Biochemist: The target is a WYL domain-containing protein from Tsuneonella.

Target sequence: MHNPADDTVTRIALCTLAIERRAAIKARYNGAEVELHPHQLVDRNGTPYLRAANPAKARRIDEAPALGFFHLGGLSDLTLCGHSFEPLSAESTAPARETDTVLATL

Starting minibinder: QETLEERLLNRELFREALRYLERMAERAYRRFRRRRISFREFRKRLRILLKKFLDFVESGADRELAREFRRRLFRFFRRVLNRRRQ

Folding the sequences together gives this model.
């Protein structure tokens, strides 16, 4: 059975909306369900990547997770969660490469 | 039966998908004009974008929106390719 929500354009559109709404997303990545806080979506040489925090990676109450760099094709079963998130500070994130096309950003 | 919220979300997804396609096609066109890529490479990038967009349209649940989307896709690619002939 084919899942239409797994096509590239749908993933891009969903991630873009999540960034615009500051909404958390739920997806499967490397066989595990993850919640991500999407900050930026870029296209790098024709391949889309999502820059997002995974709150489960922060083990301490005062420690913010770093932004991960997720190949969008590796995120399946992508859905919007019903809640928002607090973005990381700009000082906590590296800038996008000059050659990247920024599709969406906080 | 499709709720109002679902219809609004689908329209937003359609618009974001089209915006993505337009941005990527525009980027490819600028690189071709600036001689950063050949015409062959430009056409290849457009063909890849077309396939991505058609996959999205075929996966959509709203058949009326998919038909409208397909028409816009065809006009968009014709417009971009015609800029090359100038």
């Amino acid at each position: 059975m084919h899942n239409p929500a797994d096509d590239t354009v749908t993933r891009i559109a969903l991630c873009t909306l999540a960034i615009e709404r500051r909404a958390a997303i739920k997806a499967r990545y490397n066989g595990a369900e993850v919640e991500l806080h999407p900050h930026q979506l870029v296209d790098r040489n024709g391949t889309p990547y999502l820059r997002a925090a995974n709150p489960a990676k922060a083990r301490r109450i005062d420690e913010a997770p770093a932004l991960g760099f997720f190949h969008l094709g590796g995120l399946s079963d992508l859905t919007l969660c019903g809640h928002s998130f607090e973005p990381l500070s700009a000082e906590s994130t590296a800038p996008a490469r000059e050659t990247d096309t920024v599709l969406a950003t906080l | 039966q499709e709720t109002l919220e679902e219809r609004l979300l689908n329209r937003e997804l359609f618009r974001e998908a089209l915006r993505y396609l337009e941005r990527m096609a525009e980027r490819a066109y600028r690189r071709f004009r600036r001689r950063r890529i050949s015409f062959r490479e430009f056409r290849k990038r457009l063909r890849i974008l077309l396939k991505k967009f058609l996959d999205f349209v075929e996966s959509g649940a709203d058949r009326e929106l998919a038909r409208e989307f397909r028409r816009r896709l065809f006009r968009f690619f014709r417009r971009v390719l015609n800029r090359r002939r100038q």

Structural biologist: Every structure and outcome here is computed, not measured.

Biochemist: What does Y20L+F56D do to the binder?

Structural biologist: Predicted binding is much weaker. Tyr20, on the binder's first helix, originally rests against target Ile12 and Leu103, and Phe56, on its second, covers target Val9 and Thr10. The variant has no reliable placement. Lost hydrophobic contact is plausible, but the two effects cannot be separated.

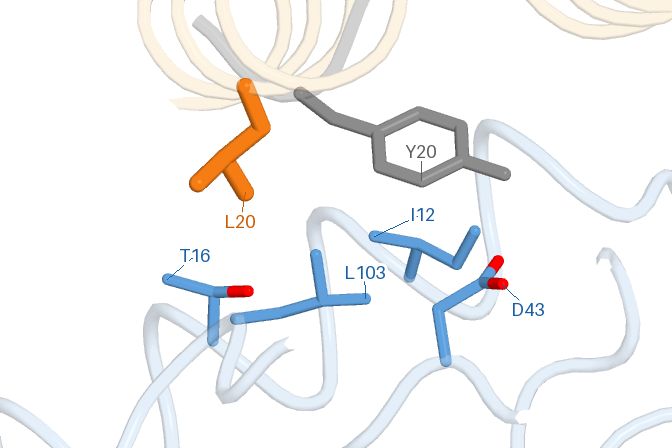
Y20L overlaid on the earlier pose near target Ile12 and Leu103, with the old side chain gray, the new one orange and target residues blue. In every panel, a dashed line is a polar contact in that particular model; the discussion ignores those that don't recur across predictions.

Biochemist: And Y20R+F56R?

Structural biologist: It is predicted to weaken binding sharply, again leaving the pose uncertain. Both rings give way to charged side chains, which probably suit those largely nonpolar target patches poorly.

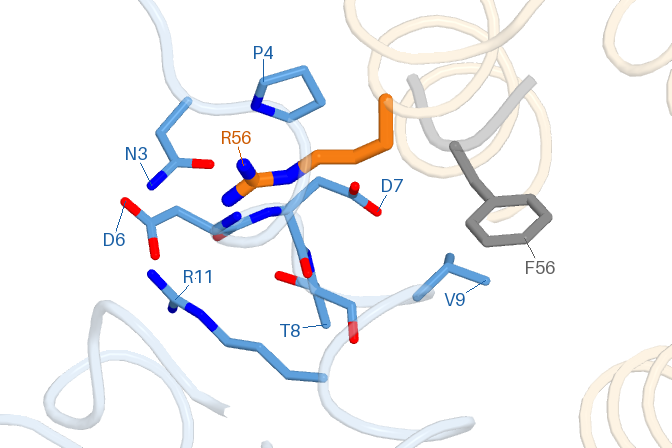
F56R overlaid on the earlier pose near target Asp7, Thr8 and Val9.

Biochemist: What about M24R?

Structural biologist: It underperforms in silico. Binder Met24 lies against target Asp43, so arginine might seem a natural partner, but no dependable pose emerges to show a salt bridge.

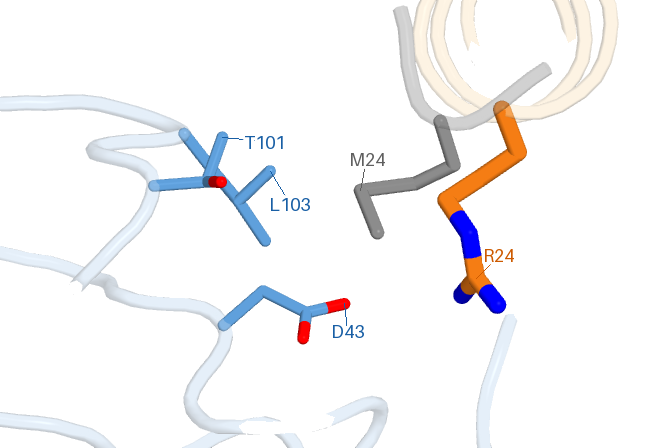
M24R near target Asp43, Thr101 and Leu103.

Biochemist: How does E12Y fare?

Structural biologist: It is expected to reduce affinity. Binder Glu12 touches target Leu17 and forms a salt bridge with target Arg21. The variant's placement is unclear, but neutral tyrosine cannot preserve that charge pairing.

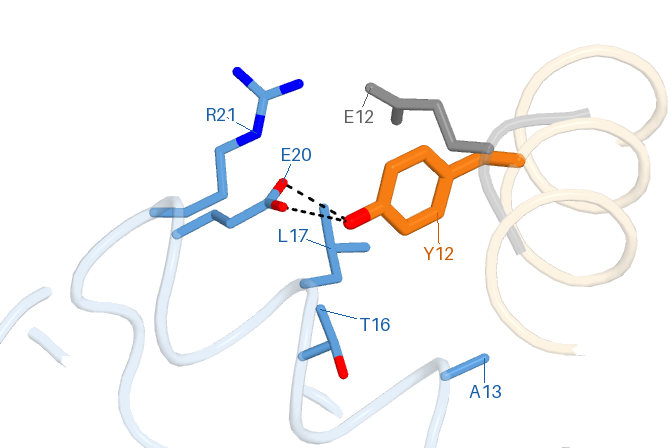
E12Y near target Leu17 and Arg21.

Biochemist: And E16R?

Structural biologist: Predicted binding is much stronger, making this the incumbent. Binder Glu16 sits against target Ala13 and Thr16, close to the like charge of target Glu20. Arginine keeps that packing and forms a salt bridge with Glu20, apparently turning repulsion into attraction.

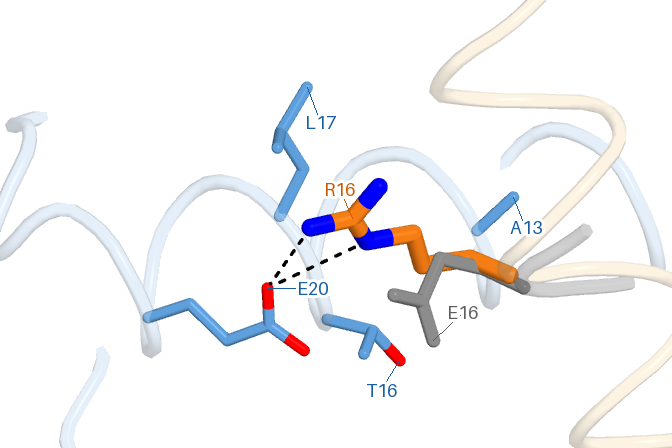
E16R near target Ala13, Thr16 and Glu20.

Biochemist: What happens with L9R+M24L?

Structural biologist: The pair is predicted to destabilize the complex severely. In the incumbent, Leu9 grazes target Leu17 and Met24 meets target Asp43. Without a trustworthy pose for the variant, neither substitution can be singled out.

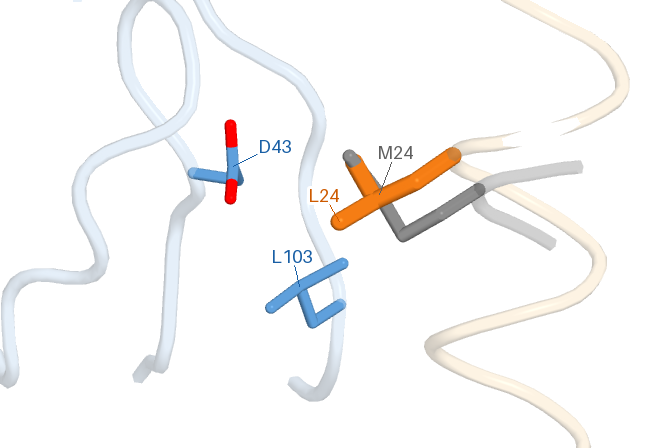
M24L near target Asp43 and Leu103.

Biochemist: What about L13V+Y20W?

Structural biologist: It underperforms badly in silico, with no settled pose. Binder Leu13 normally fits against target Ala13 and Leu14. Valine may fall short there, or tryptophan may crowd the space beside target Ile12 and Leu103, although both keep their hydrophobic character.

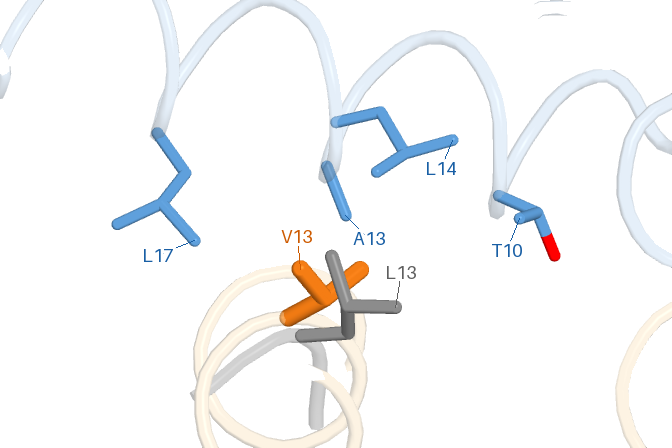
L13V near target Ala13, Leu14 and Leu17.

Biochemist: How about R23Y?

Structural biologist: It is predicted to strengthen binding and is carried forward. Binder Arg23 hydrogen-bonds to the backbone of target Val102. Tyrosine instead hydrogen-bonds to target Asp43 and lies against Asp43, Thr101 and Leu103. A ring with a polar tip seems well matched to these mixed polar and nonpolar strand residues.

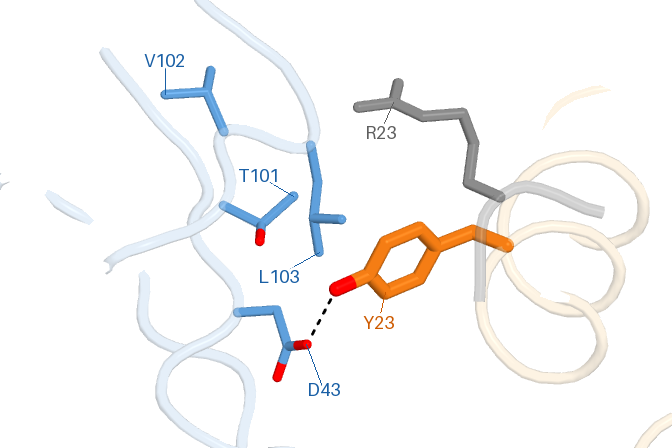
R23Y near target Asp43, Thr101 and Leu103.

Biochemist: And R27L, a helical turn along?

Structural biologist: Predicted binding is weaker. Binder Arg27 makes a salt bridge with target Asp43 and a hydrogen bond to target Asn45, whereas leucine only brushes Asp43. Binder Phe53 gains contact with target Val9, but that apparently cannot replace the polar interactions.

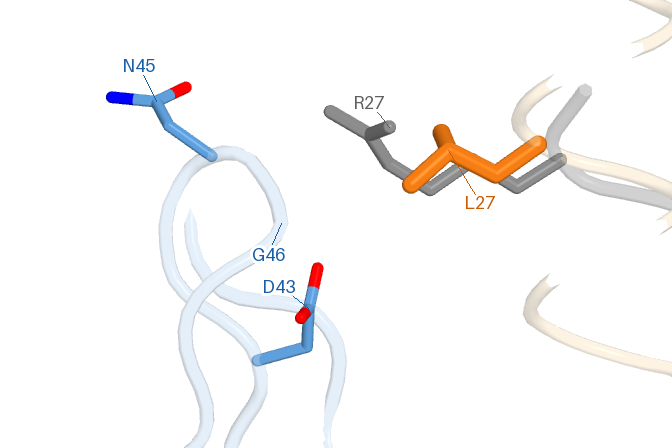
R27L near target Asp43, Asn45 and Gly46.

Biochemist: What does Y20L do alone?

Structural biologist: It is expected to reduce affinity greatly. The incumbent's Tyr20 spans target Thr8, Ile12 and Leu103, and with leucine the pose becomes unreliable. This isolates the position and suggests that hydrophobicity is not enough without tyrosine's reach and shape.

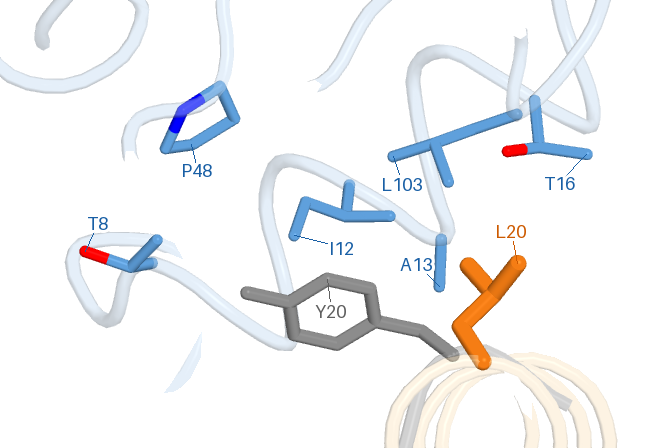
Y20L near target Thr8, Ile12 and Leu103.

Biochemist: What about R16F+A61G?

Structural biologist: The variant outperforms the incumbent in silico and replaces it. Binder Phe16 gives up the salt bridge to target Glu20 but packs against target Ala13, Thr16, Leu17 and Glu20. In a binder loop, Gly61 loses alanine's faint contact with target His2.

Elsewhere, binder Arg19 loses its own bridge to Glu20, while binder Leu9, Glu12 and Tyr23 gain contacts with target Leu17, Arg21 and Thr101, respectively. Broader packing may outweigh the lost charge pairs, though neither substitution is isolated.

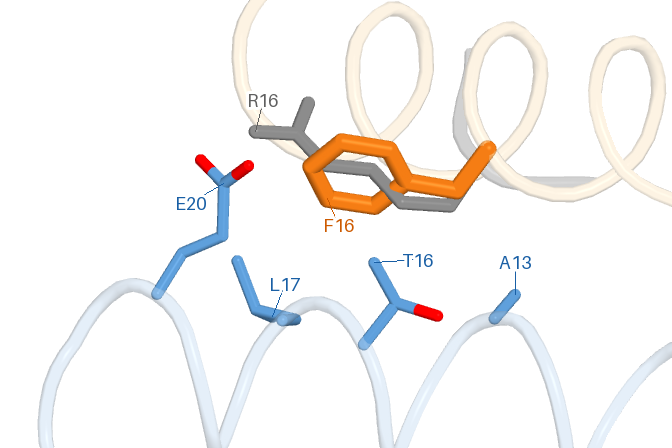
R16F near target Ala13, Thr16, Leu17 and Glu20.

Biochemist: And R70A?

Structural biologist: It is predicted to weaken binding. Neither side chain at this position on the binder's third helix makes lasting target contact. Binder Tyr20 even gains packing with target Val9, and binder Lys52 a salt bridge with target Asp7, so the contacts do not explain the loss.

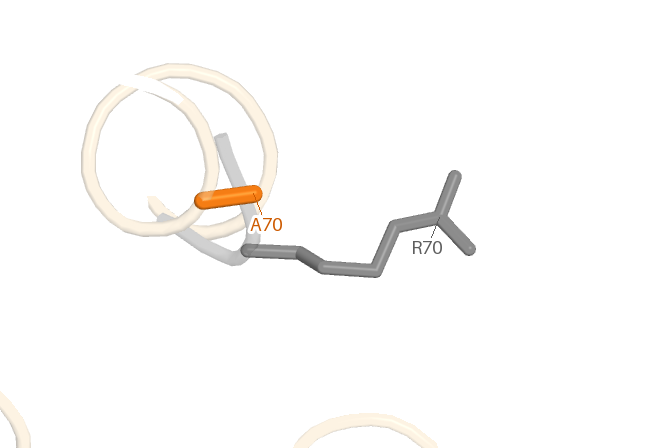
R70A with the old binder overlaid on the new pose and no target residue close enough to draw.

Biochemist: How does F76Y fare?

Structural biologist: Predicted binding is essentially unchanged, and the incumbent stays. Also on the binder's third helix, neither ring engages the target steadily.

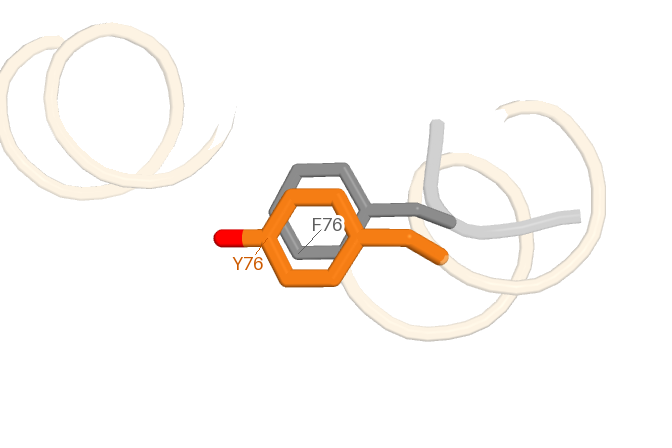
F76Y, with no target residue close enough to draw.

Biochemist: What about G60A?

Structural biologist: It performs about the same in silico and is not kept. Gly60, on the binder's second helix, skims target His2. Alanine has no persistent contact, suggesting that this touch matters little.

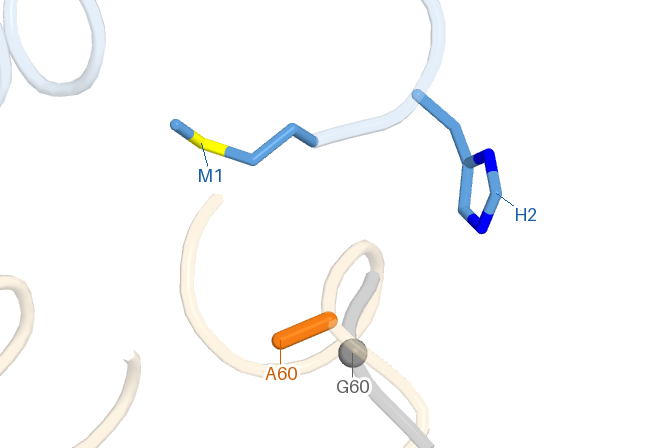
G60A near target Met1 and His2.

Biochemist: And L21M?

Structural biologist: It is predicted to stabilize the complex and becomes the incumbent. Leucine and methionine at this first-helix position both only graze target Val9, so the contacts leave the gain unexplained.

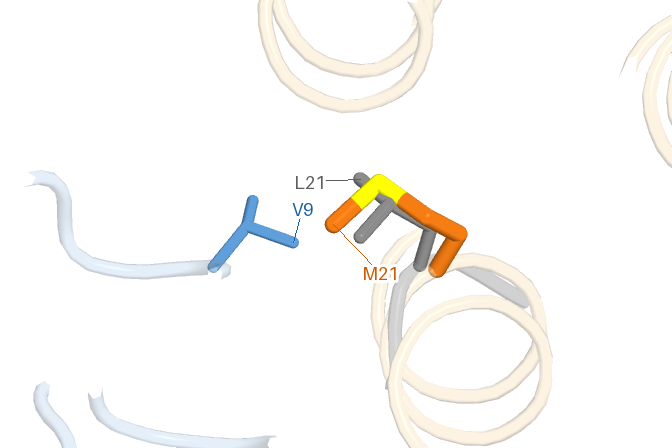
L21M near target Val9.

Biochemist: What does A17I+R27H do?

Structural biologist: Predicted binding is far weaker, with no credible pose. Binder Ala17 lightly touches target Val9 and Ala13, where isoleucine might be too bulky. Binder Arg27 engages target Asp43, Asn45 and Gly46, a network that the shorter, mostly neutral histidine may not sustain. Either could be responsible.

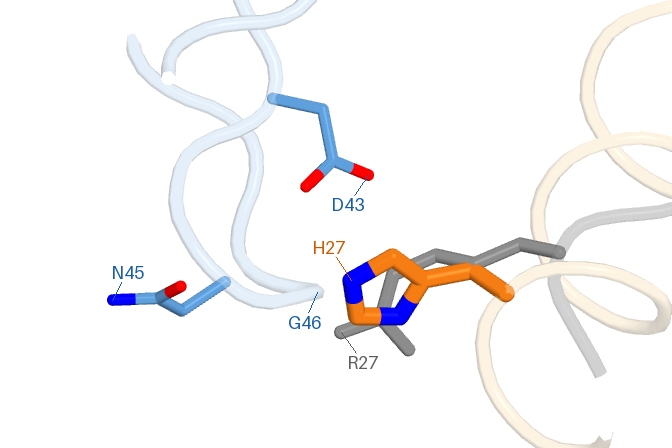
R27H near target Asp43, Asn45 and Gly46.

Biochemist: How about L9M?

Structural biologist: Expected affinity holds about level, so the incumbent remains. Methionine rests on target Leu17 just as binder Leu9 does, and either nonpolar chain seems adequate.

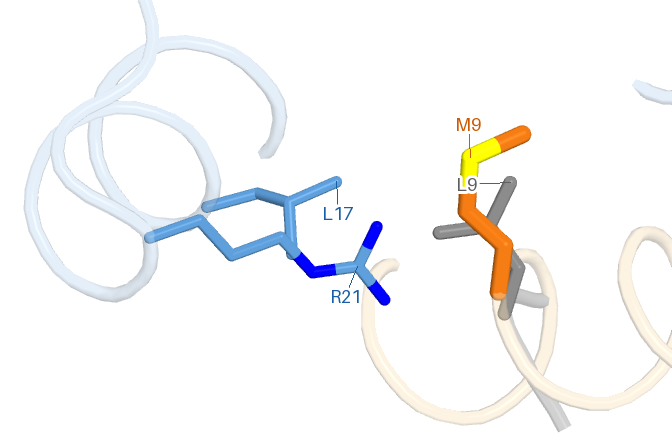
L9M near target Leu17 and Arg21.

Biochemist: Which design is best overall?

Structural biologist: The one carrying E16F+L21M+R23Y+A61G relative to the start. Its predicted binding is much stronger, and its interface is modelled with confidence.

Final sequence: QETLEERLLNRELFRFALRYMEYMAERAYRRFRRRRISFREFRKRLRILLKKFLDFVESGGDRELAREFRRRLFRFFRRVLNRRRQ

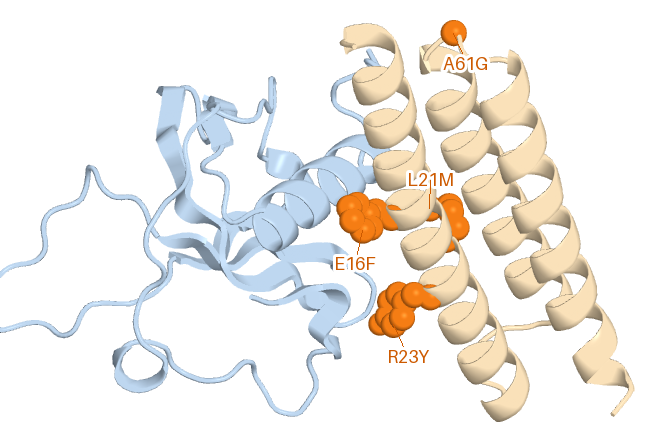
The final complex, with the target pale blue, the binder pale orange and the side chains that differ from the start as orange spheres.

Biochemist: So what does this target want from a binder?

Structural biologist: The predictions favor nonpolar packing along the target's helix, flanked by specific polar contacts. Binder Leu9, Leu13 and Phe16 cover the region from target Ala13 to Glu20, and binder Phe56 covers target Val9 and Thr10. Binder position 20 favors tyrosine, bridging target Ile12 and Leu103, as does position 23, where it packs on the strands and hydrogen-bonds to target Asp43 and Thr101. At the flanks, binder Glu12 pairs with target Arg21, and binder Arg27 with target Asp43 and Asn45. Methionine at binder position 21 and arginine at 70 are also favored, for unclear reasons.

The predictions argue against an acid at binder position 16 beside target Glu20, leucine in place of Tyr20, arginine at 24, and giving up the charges at 12 and 27. Charged residues at 56 and extra bulk at 17 also look risky, though they appear only alongside other substitutions.